# Antibody Fv variants against an archaeal DUF4258 protein

The target was a DUF4258 domain-containing protein from Archaea. Its site combined a highly charged helical stretch, which presented a phenylalanine, with neighbouring strands.

Target sequence: MKITFTFHAEERLKKRKLLKEEVIEAIEHPDKTIKKHGSYYYQKNLGRGIIEVVCEKTEKSLNVITIYWL

Starting Fv: VH: EVQLVQSGAEVKKPGASVKVSCKASGYTFTDYIIHWVRQAPGQGLEWIGGINPDDGETYYRRKFQGRVTMTADTSTSTVYMELSSLRSEDTAVYYCARFRESDDDGGSGLAYWGQGTLVTVSS VL: DVQVTQSPSSLSASVGDRVTITCRSSQSLLNPLGYNGLSWYLHKPGKAPQLLIYDASTRESGVPDRFSGSGSGTDFTLTISSLQPEDFATYYCLQGYHNNMTFGQGTKVEIK

Modelled complex:
């Protein structure tokens, strides 16, 4: 499944000092996954903190909506 | 103060290419995607695509895929949009634009716009 | 993919009138955190578009309070409570939530 980023999420990466690689790692190897109403919330401890990645599944991709530190 | 300053008007023949520039200032250039929007005479606004200057990743509306190329030069804080195989219907004012600053985890809007570049394709 | 339809395509109004413009999206623009990827713009010939409203209902800094936005999901409304001479322009909504951004076709507000 292809992982895509909204324009909002793209700009959040830089502002919140996150790399796309870290977000992809959280999606592929999460510590916790929550599914609600077609949305996916992936949590991952990166060592320097815990992130939550908010995604929606589309027809051909998993679309990253936003990312934030917990 | 965020500013987007575009290159001047262009007149082109059908089949040619045009390259429009957008020079950014007043913010960290690599932090924001630059979008391109056009308006043909008598028509509405139309999103063409965008480029993330941080890694050069581009996003093109399907209609323009194969004819548009966007590039960024971080040394001059300038984005370029090149449209090839020009047709008369490509006559339009072309704008570059950037999203507003936001700490919200959602909806935003294109708050900063270049002055527009008229591209005329005449046969 | 995402269709965005404005209504009406044009209208005639007088200074002081209340004006309502609607925007409908074929897909929901509401994200999982409750924000809508819908914004409104004013556009006059020879000038760059001007952001009025983002997140469906939040007024951009410097925009007069006669402009308000409402709605969520697929149905959105821009209201101008008392039309001023400088408000005669074309108005656009934009969905910016999905990766292929889409403007509505525009609503031209003309002086009666």
């Amino acid at each position: 499944m292809k992982i895509t980023f909204t324009f909002h999420a793209e700009e959040r990466l830089k502002k919140r000092k996150l790399l796309k690689e870290e977000v992809i790692e959280a999606i592929e190897h999460p510590d916790k996954t929550i599914k609600k109403h077609g949305s996916y919330y992936y949590q991952k401890n990166l060592g320097r903190g815990i992130i939550e990645v908010v995604c929606e599944k589309t027809e051909k991709s998993l679309n990253v909506i936003t990312i934030y530190w917990l | 103060e965020v500013q987007l300053v575009q290159s001047g008007a262009e007149v082109k023949k059908p089949g040619a290419s045009v390259k429009v520039s957008c020079k950014a200032s007043g913010y960290t250039f690599t932090d924001y995607i630059i979008h391109w929007v056009r308006q043909a005479p008598g028509q509405g606004l139309e999103w063409i695509g965008g480029i993330n200057p941080d890694d050069g990743e581009t996003y093109y509306r399907r209609k323009f895929q194969g004819r548009v190329t966007m590039t960024a030069d971080t040394s001059t804080s300038t984005v370029y949009m090149e449209l090839s195989s020009l047709r008369s219907e490509d006559t339009a004012v072309y704008y570059c634009a950037r999203f507003r600053e936001s700490d919200d985890d959602g909806g935003s809007g294109l708050a900063y716009w270049g002055q527009g570049t008229l591209v005329t394709v005449s046969s | 993919d995402v269709q965005v339809t404005q209504s009406p395509s044009s209208l005639s109004a007088s200074v002081g009138d209340r004006v309502t413009i609607t925007c409908r999206s074929s897909q929901s623009l509401l994200n999982p955190l409750g924000y809508n990827g819908l914004s409104w713009y004013l556009h006059k010939p020879g000038k760059a578009p001007q952001l009025l409203i983002y997140d469906a209902s939040t007024r951009e800094s410097g925009v007069p309070d006669r402009f308000s936005g409402s709605g969520s999901g697929t149905d959105f409304t821009l209201t101008i409570s008392s039309l001023q001479p400088e408000d005669f322009a074309t108005y656009y909504c934009l969905q910016g939530y999905h990766n292929n951004m889409t403007f509505g076709q525009g609503t031209k507000v003309e002086i009666k």

Numbering is sequential along each chain rather than by an antibody scheme. Binder residues are marked heavy or light, and all others belong to the target. Each mutant was ranked against the template, meaning the best design up to that point. All structures and outcomes were computed, and none was confirmed by experiment.

## 1. Heavy Glu57Lys

As far as binding the target went, heavy Glu57Lys was predicted to be beneficial. In CDR-H2, the glutamate had formed a salt bridge with Lys20 but sat near the like-charged Glu10, whereas the lysine only grazed both. Relief of that repulsion probably outweighed the loss of this bridge and another between heavy Asp105 and Arg12. The mutant became the template.

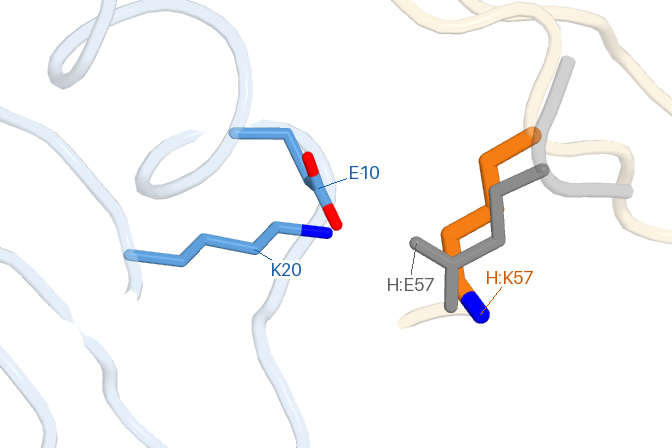
Heavy Glu57Lys, with the old side chain in gray, the new one in orange, and target Glu10 and Lys20 in blue. Only one of the repeated predictions is pictured each time, with dashes for its possible hydrogen bonds; the discussion ignores those that don't recur across predictions.

## 2. Heavy Tyr32Ala/Asp55Tyr and light Met101Phe

Versus the template, heavy Tyr32Ala/Asp55Tyr with light Met101Phe was predicted to bind far worse. The CDR-H1 alanine gave up packing against Glu11 and Lys15 and a hydrogen bond to Lys15. Heavy position 55 exchanged a Lys20 salt bridge for a hydrogen bond to Glu10. Light Phe101 still lay against Phe7, but heavy Phe99 no longer did, and light His98 lost its bond to Asn63. No single substitution could be blamed.

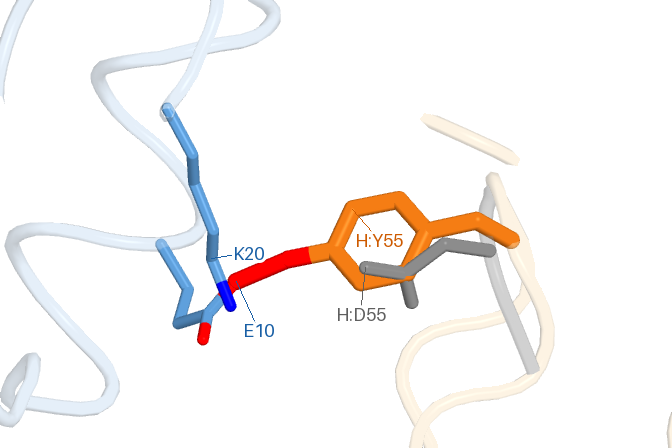
Heavy Asp55Tyr beside target Glu10 and Lys20.

## 3. Heavy Ser102Arg/Asp104Tyr and light Pro32Leu

The computed verdict on heavy Ser102Arg/Asp104Tyr with light Pro32Leu was a severely impaired binder. Heavy Asp104 had made a backbone hydrogen bond to Arg12, and light Pro32 had rested on Ser39, Val54 and Ile65. The mutant could not be placed reliably, so repulsion near Arg12 and crowding at the strands remained conjectures.

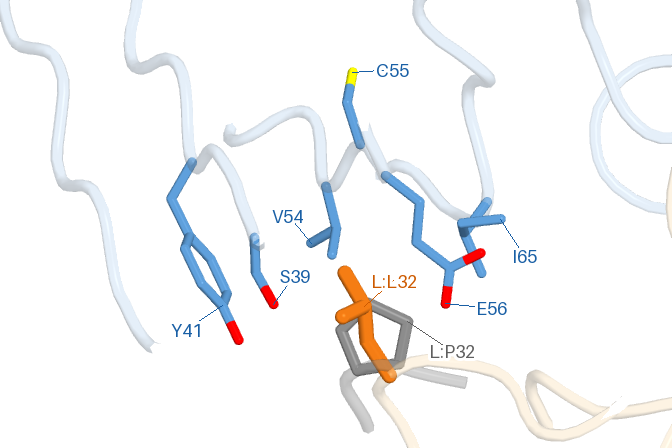
Light Pro32Leu among target Ser39, Val54, Glu56 and Ile65.

## 4. Heavy Phe99Tyr

For the heavy Phe99Tyr mutant, the modelled interface was weaker. Either ring at this CDR-H3 position packed against Phe7, although light Leu33 lost its contact with Thr66. The local contacts did not explain the decline.

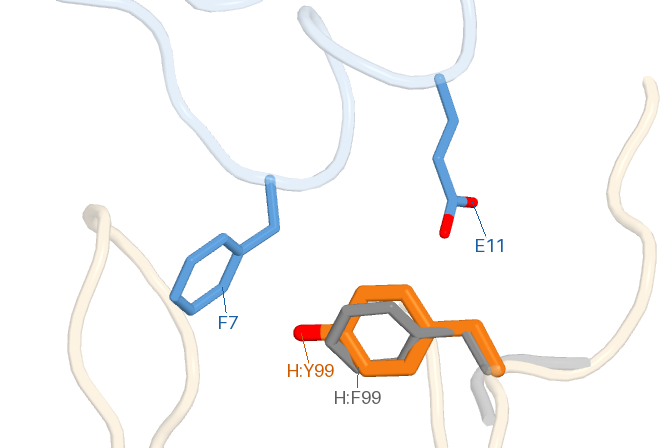
Heavy Phe99Tyr with target Phe7 and Glu11.

## 5. Light Asn99Ile

In terms of predicted binding, light Asn99Ile was detrimental. The CDR-L3 asparagine had leaned on Phe7, while the more hydrophobic isoleucine found no lasting partner. Light His98 also lost its hydrogen bond to Asn63, and heavy Lys57 came near the like-charged Lys20, suggesting a small shift in the fit.

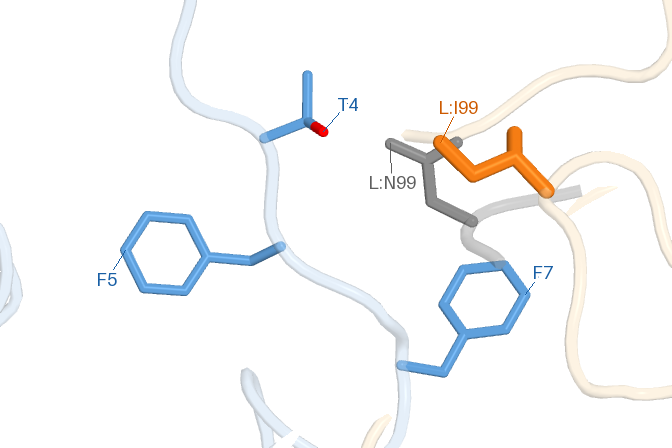
Light Asn99Ile near target Thr4, Phe5 and Phe7.

## 6. Heavy Tyr59Val

Compared with the template, heavy Tyr59Val was expected to bind much more weakly. This CDR-H2 tyrosine had packed against Phe7 and Glu10 and hydrogen-bonded to the latter. Valine lacks both the reach and the hydroxyl, which may be why no dependable complex emerged.

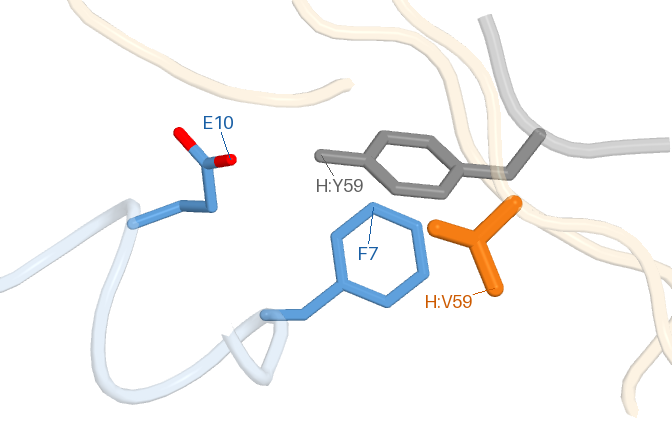
Heavy Tyr59Val with target Phe7 and Glu10.

## 7. Heavy Gly106Ser

Heavy Gly106Ser was rated an equivalent binder in the prediction. The CDR-H3 glycine had only brushed His8, and the serine made no consistent contact. Elsewhere, light Asn99 gained contacts with Thr6 and the Phe5 backbone, perhaps offset by heavy Lys57 approaching Lys20 and light Leu33 leaving Thr66. The template was kept.

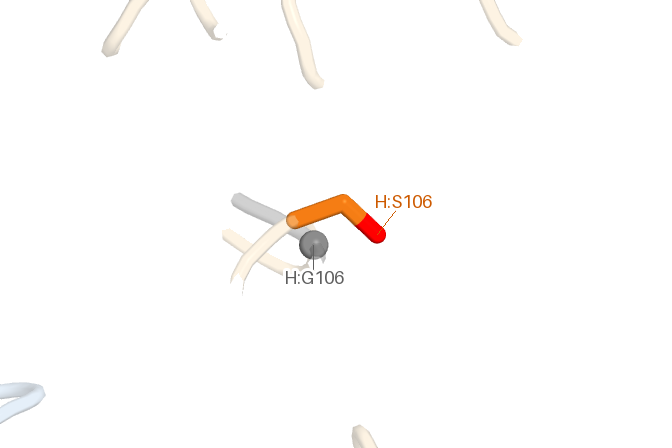
Heavy Gly106Ser, with no target residue near enough to draw.

## 8. Heavy Asp103Ala and light Tyr97Thr/Asn99Thr

For heavy Asp103Ala with light Tyr97Thr/Asn99Thr, the computed interface was far poorer. In the template, heavy Asp103 made a backbone hydrogen bond to Arg12, light Tyr97 bonded to and packed against Glu56, and light Asn99 touched Phe7. The shorter threonines may have fallen short of their partners, but the mutant's position was too uncertain to tell.

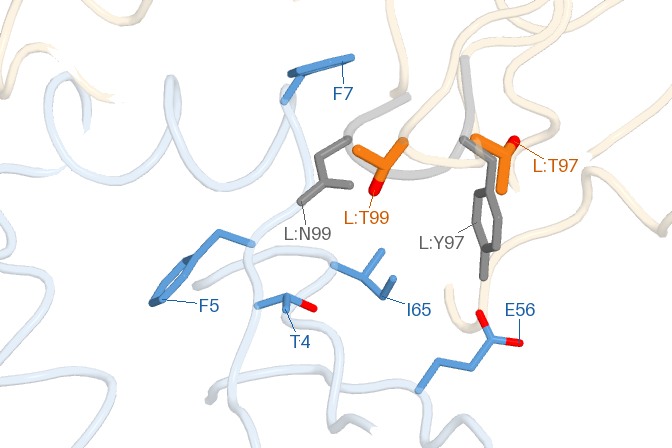
Light Tyr97Thr/Asn99Thr near target Phe5, Phe7, Glu56 and Ile65.

## 9. Light His98Ser

As far as predicted binding went, light His98Ser was strongly beneficial. The CDR-L3 histidine had packed against Asn63 and hydrogen-bonded to it. Serine kept a bond to Asn63 and added a backbone-to-backbone hydrogen bond with Phe7, probably because its smaller side chain let the main chains approach. This mutant became the template.

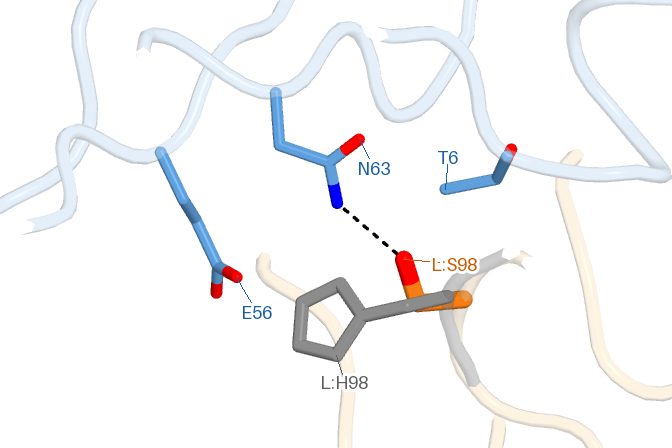
Light His98Ser with target Thr6, Glu56 and Asn63.

## 10. Heavy Asp103Trp and light Pro32Gly/Asn100Ile

Versus the template, heavy Asp103Trp with light Pro32Gly/Asn100Ile was modelled as binding far worse. The CDR-L1 proline had covered Ser39, Val54, Glu56 and Ile65, where glycine offered only a backbone hydrogen bond to Glu56. The backbone bond at heavy position 103 and the heavy Asp105 salt bridge both moved from Arg16 to Arg12, while light position 100 stayed peripheral. Lost strand packing was a plausible cause, though not isolated.

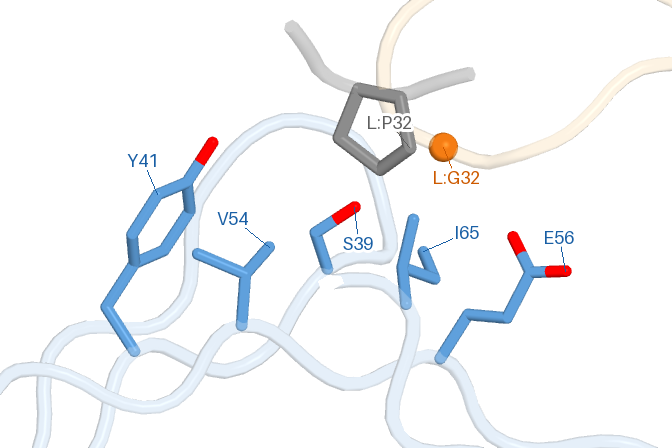
Light Pro32Gly among target Ser39, Val54, Glu56 and Ile65.

## 11. Heavy Tyr59Lys

The predicted verdict on heavy Tyr59Lys was a greatly impaired binder. Lysine could in principle pair with Glu10, yet no reliable binding arrangement was found. A complementary charge apparently could not replace the tyrosine's Phe7 packing and Glu10 hydrogen bond.

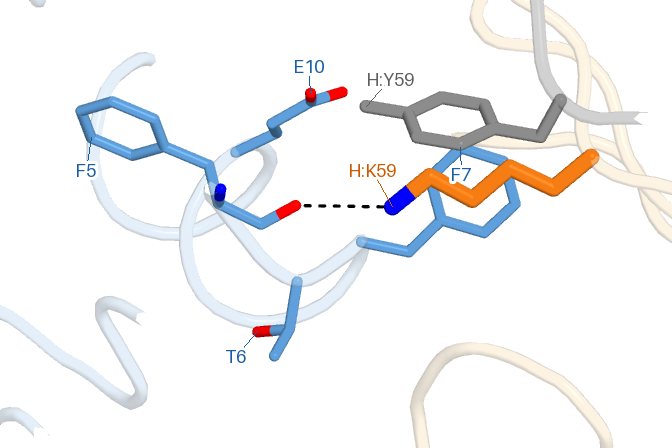
Heavy Tyr59Lys beside target Phe5, Thr6, Phe7 and Glu10.

## 12. Heavy Asp103Met/Asp105Glu and light Asn99Ile

For heavy Asp103Met/Asp105Glu with light Asn99Ile, the predicted interface was much weaker. Heavy Asp103 had made a backbone bond to Arg16, and heavy Asp105 had salt-bridged Arg16 while bonding to Thr66. The longer glutamate may have upset that geometry, but the complex was poorly defined, and the light-chain substitution had already been unfavorable alone.

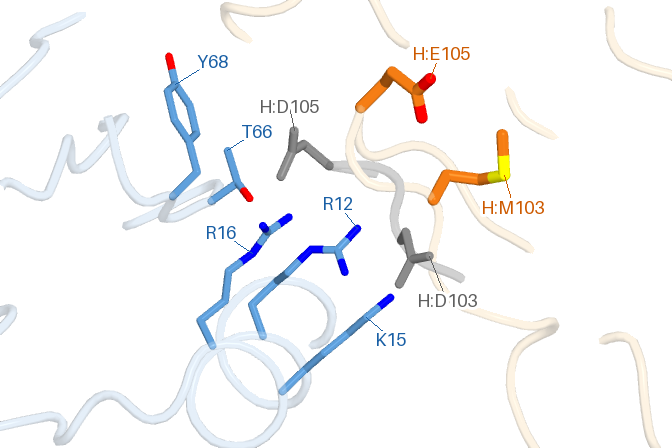
Heavy Asp103Met/Asp105Glu with target Arg12, Lys15, Arg16, Thr66 and Tyr68.

## 13. Heavy His35Trp/Tyr59Leu/Asp105Asn

In terms of modelled binding, heavy His35Trp/Tyr59Leu/Asp105Asn was highly detrimental. It altered the histidine and tyrosine lining the Phe7 pocket and removed the charge that had paired with Arg16. No trustworthy placement resulted, and any of the substitutions could have contributed.

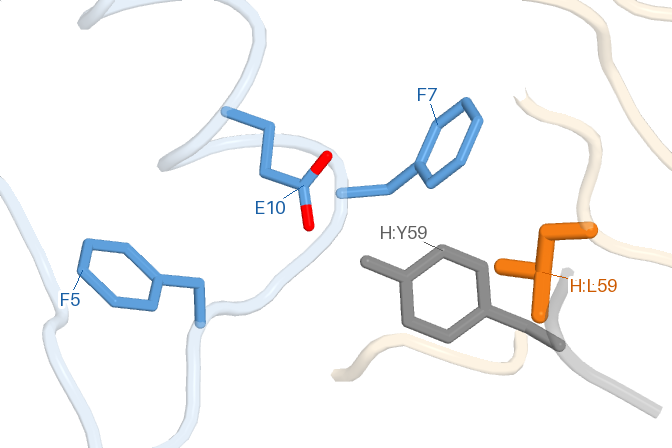
Heavy Tyr59Leu near target Phe5, Phe7 and Glu10.

## 14. Heavy Ser102Glu

Against the template, heavy Ser102Glu was predicted to bind worse. The glutamate gained a hydrogen bond to His8 and a salt bridge with Arg12. However, the serine's backbone bond to Lys15 disappeared, as did that of heavy Asp103 to Arg16. The new pairing may have drawn CDR-H3 out of a better arrangement.

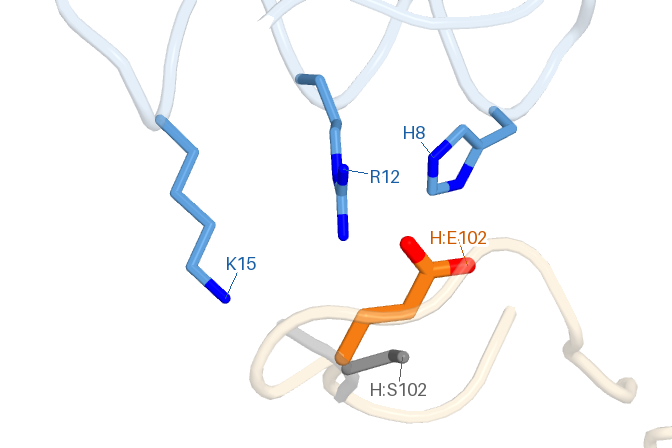
Heavy Ser102Glu with target His8, Arg12 and Lys15.

## 15. Heavy Phe99Tyr/Gly106Ser/Ser108Asn

The computed verdict on heavy Phe99Tyr/Gly106Ser/Ser108Asn was an improved binder. The ring at heavy position 99 switched its packing from Phe7 to Glu11, and heavy Asp105 gained packing and a hydrogen bond with His8. Heavy Ser106 and heavy Asn108 made little or no contact, so the loop may simply have settled differently.

On an earlier template, heavy Phe99Tyr alone had been unfavorable and heavy Gly106Ser neutral. The gain could therefore have come from heavy Ser108Asn, the combination or the changed background. All three substitutions were carried forward.

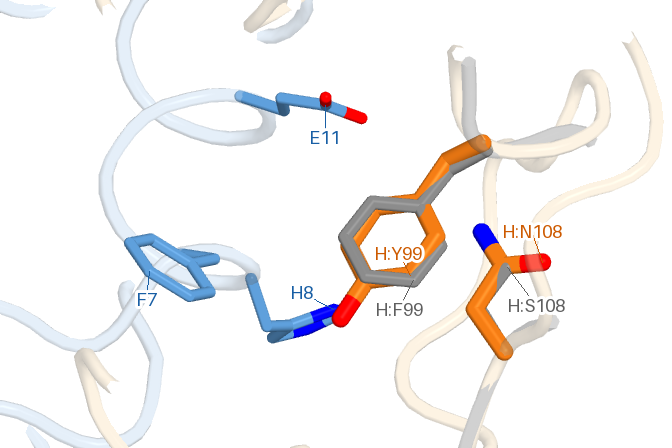
Heavy Phe99Tyr/Ser108Asn with target Phe7, His8 and Glu11.

## 16. Heavy Tyr32Phe/Tyr59Arg/Tyr99Ile

For heavy Tyr32Phe/Tyr59Arg/Tyr99Ile, the modelled interface was far weaker. The substitutions removed the hydroxyls available to Lys15 and Glu10, along with rings that had lain against Phe7 and Glu11. The Fv had no well-defined position on the target, and the individual effects could not be separated.

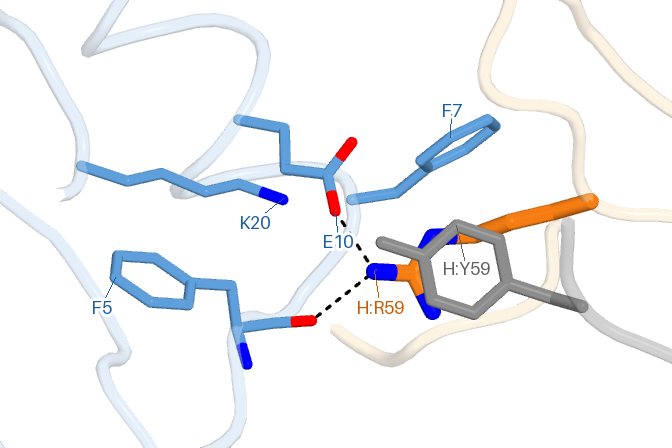
Heavy Tyr59Arg beside target Phe5, Phe7, Glu10 and Lys20.

## 17. Heavy Tyr59Lys

As far as predicted binding went, heavy Tyr59Lys was strongly detrimental on the updated template. The tyrosine had still engaged Phe7 and Glu10, and lysine again gave no credible complex. The revised CDR-H3 apparently did not compensate.

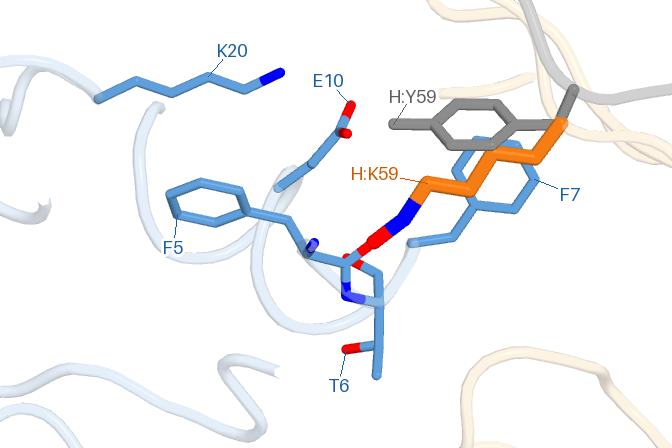
Heavy Tyr59Lys with target Phe5, Thr6, Phe7, Glu10 and Lys20.

## The top-ranked design

Mutant 15 ranked highest, carrying heavy Glu57Lys/Phe99Tyr/Gly106Ser/Ser108Asn and light His98Ser. It was predicted to bind far better than the starting Fv, and its interface was modelled with confidence.

Final Fv: VH: EVQLVQSGAEVKKPGASVKVSCKASGYTFTDYIIHWVRQAPGQGLEWIGGINPDDGKTYYRRKFQGRVTMTADTSTSTVYMELSSLRSEDTAVYYCARYRESDDDSGNGLAYWGQGTLVTVSS VL: DVQVTQSPSSLSASVGDRVTITCRSSQSLLNPLGYNGLSWYLHKPGKAPQLLIYDASTRESGVPDRFSGSGSGTDFTLTISSLQPEDFATYYCLQGYSNNMTFGQGTKVEIK

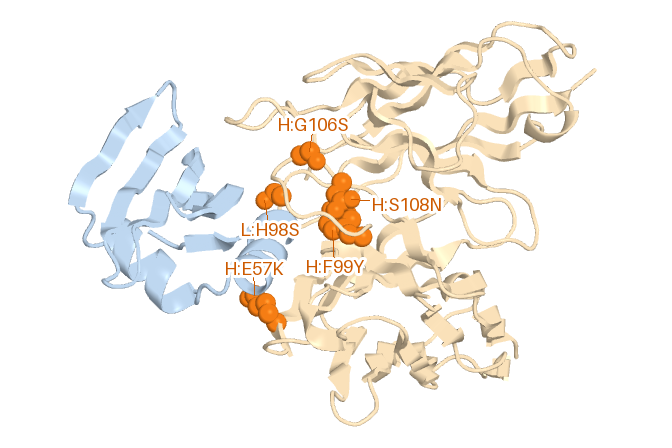
The final complex, with the target in pale blue, the binder in pale orange and side chains that differ from the start as orange spheres.

## What the predictions favored

The predictions favored a largely aromatic and hydrophobic pocket around target Phe7, built from heavy Ile33, His35, Trp47 and Tyr59 together with light Asn99 and Met101. Tyrosine at heavy position 59 was the clearest preference, probably because it also hydrogen-bonded to target Glu10. A small serine at light position 98 was much preferred to histidine and came with a main-chain bond to Phe7.

Along the helix, the best design met the target's basic residues with aspartates: heavy Asp54 at Lys14, heavy Asp55 at Lys20 and heavy Asp105 at Arg16. Heavy Tyr32 and heavy Tyr99 lay against Glu11. On the strands, light Pro32 supplied compact nonpolar packing and light Tyr97 bonded to Glu56. Support for these choices came from modelled contacts or combined substitutions, so it was less direct.

The predictions argued against glutamate at heavy position 57 near Glu10, isoleucine at light position 99, and every tested replacement of heavy Tyr59. They also disfavored glutamate at heavy position 102, where an added salt bridge came at the cost of CDR-H3 backbone bonds to Lys15 and Arg16.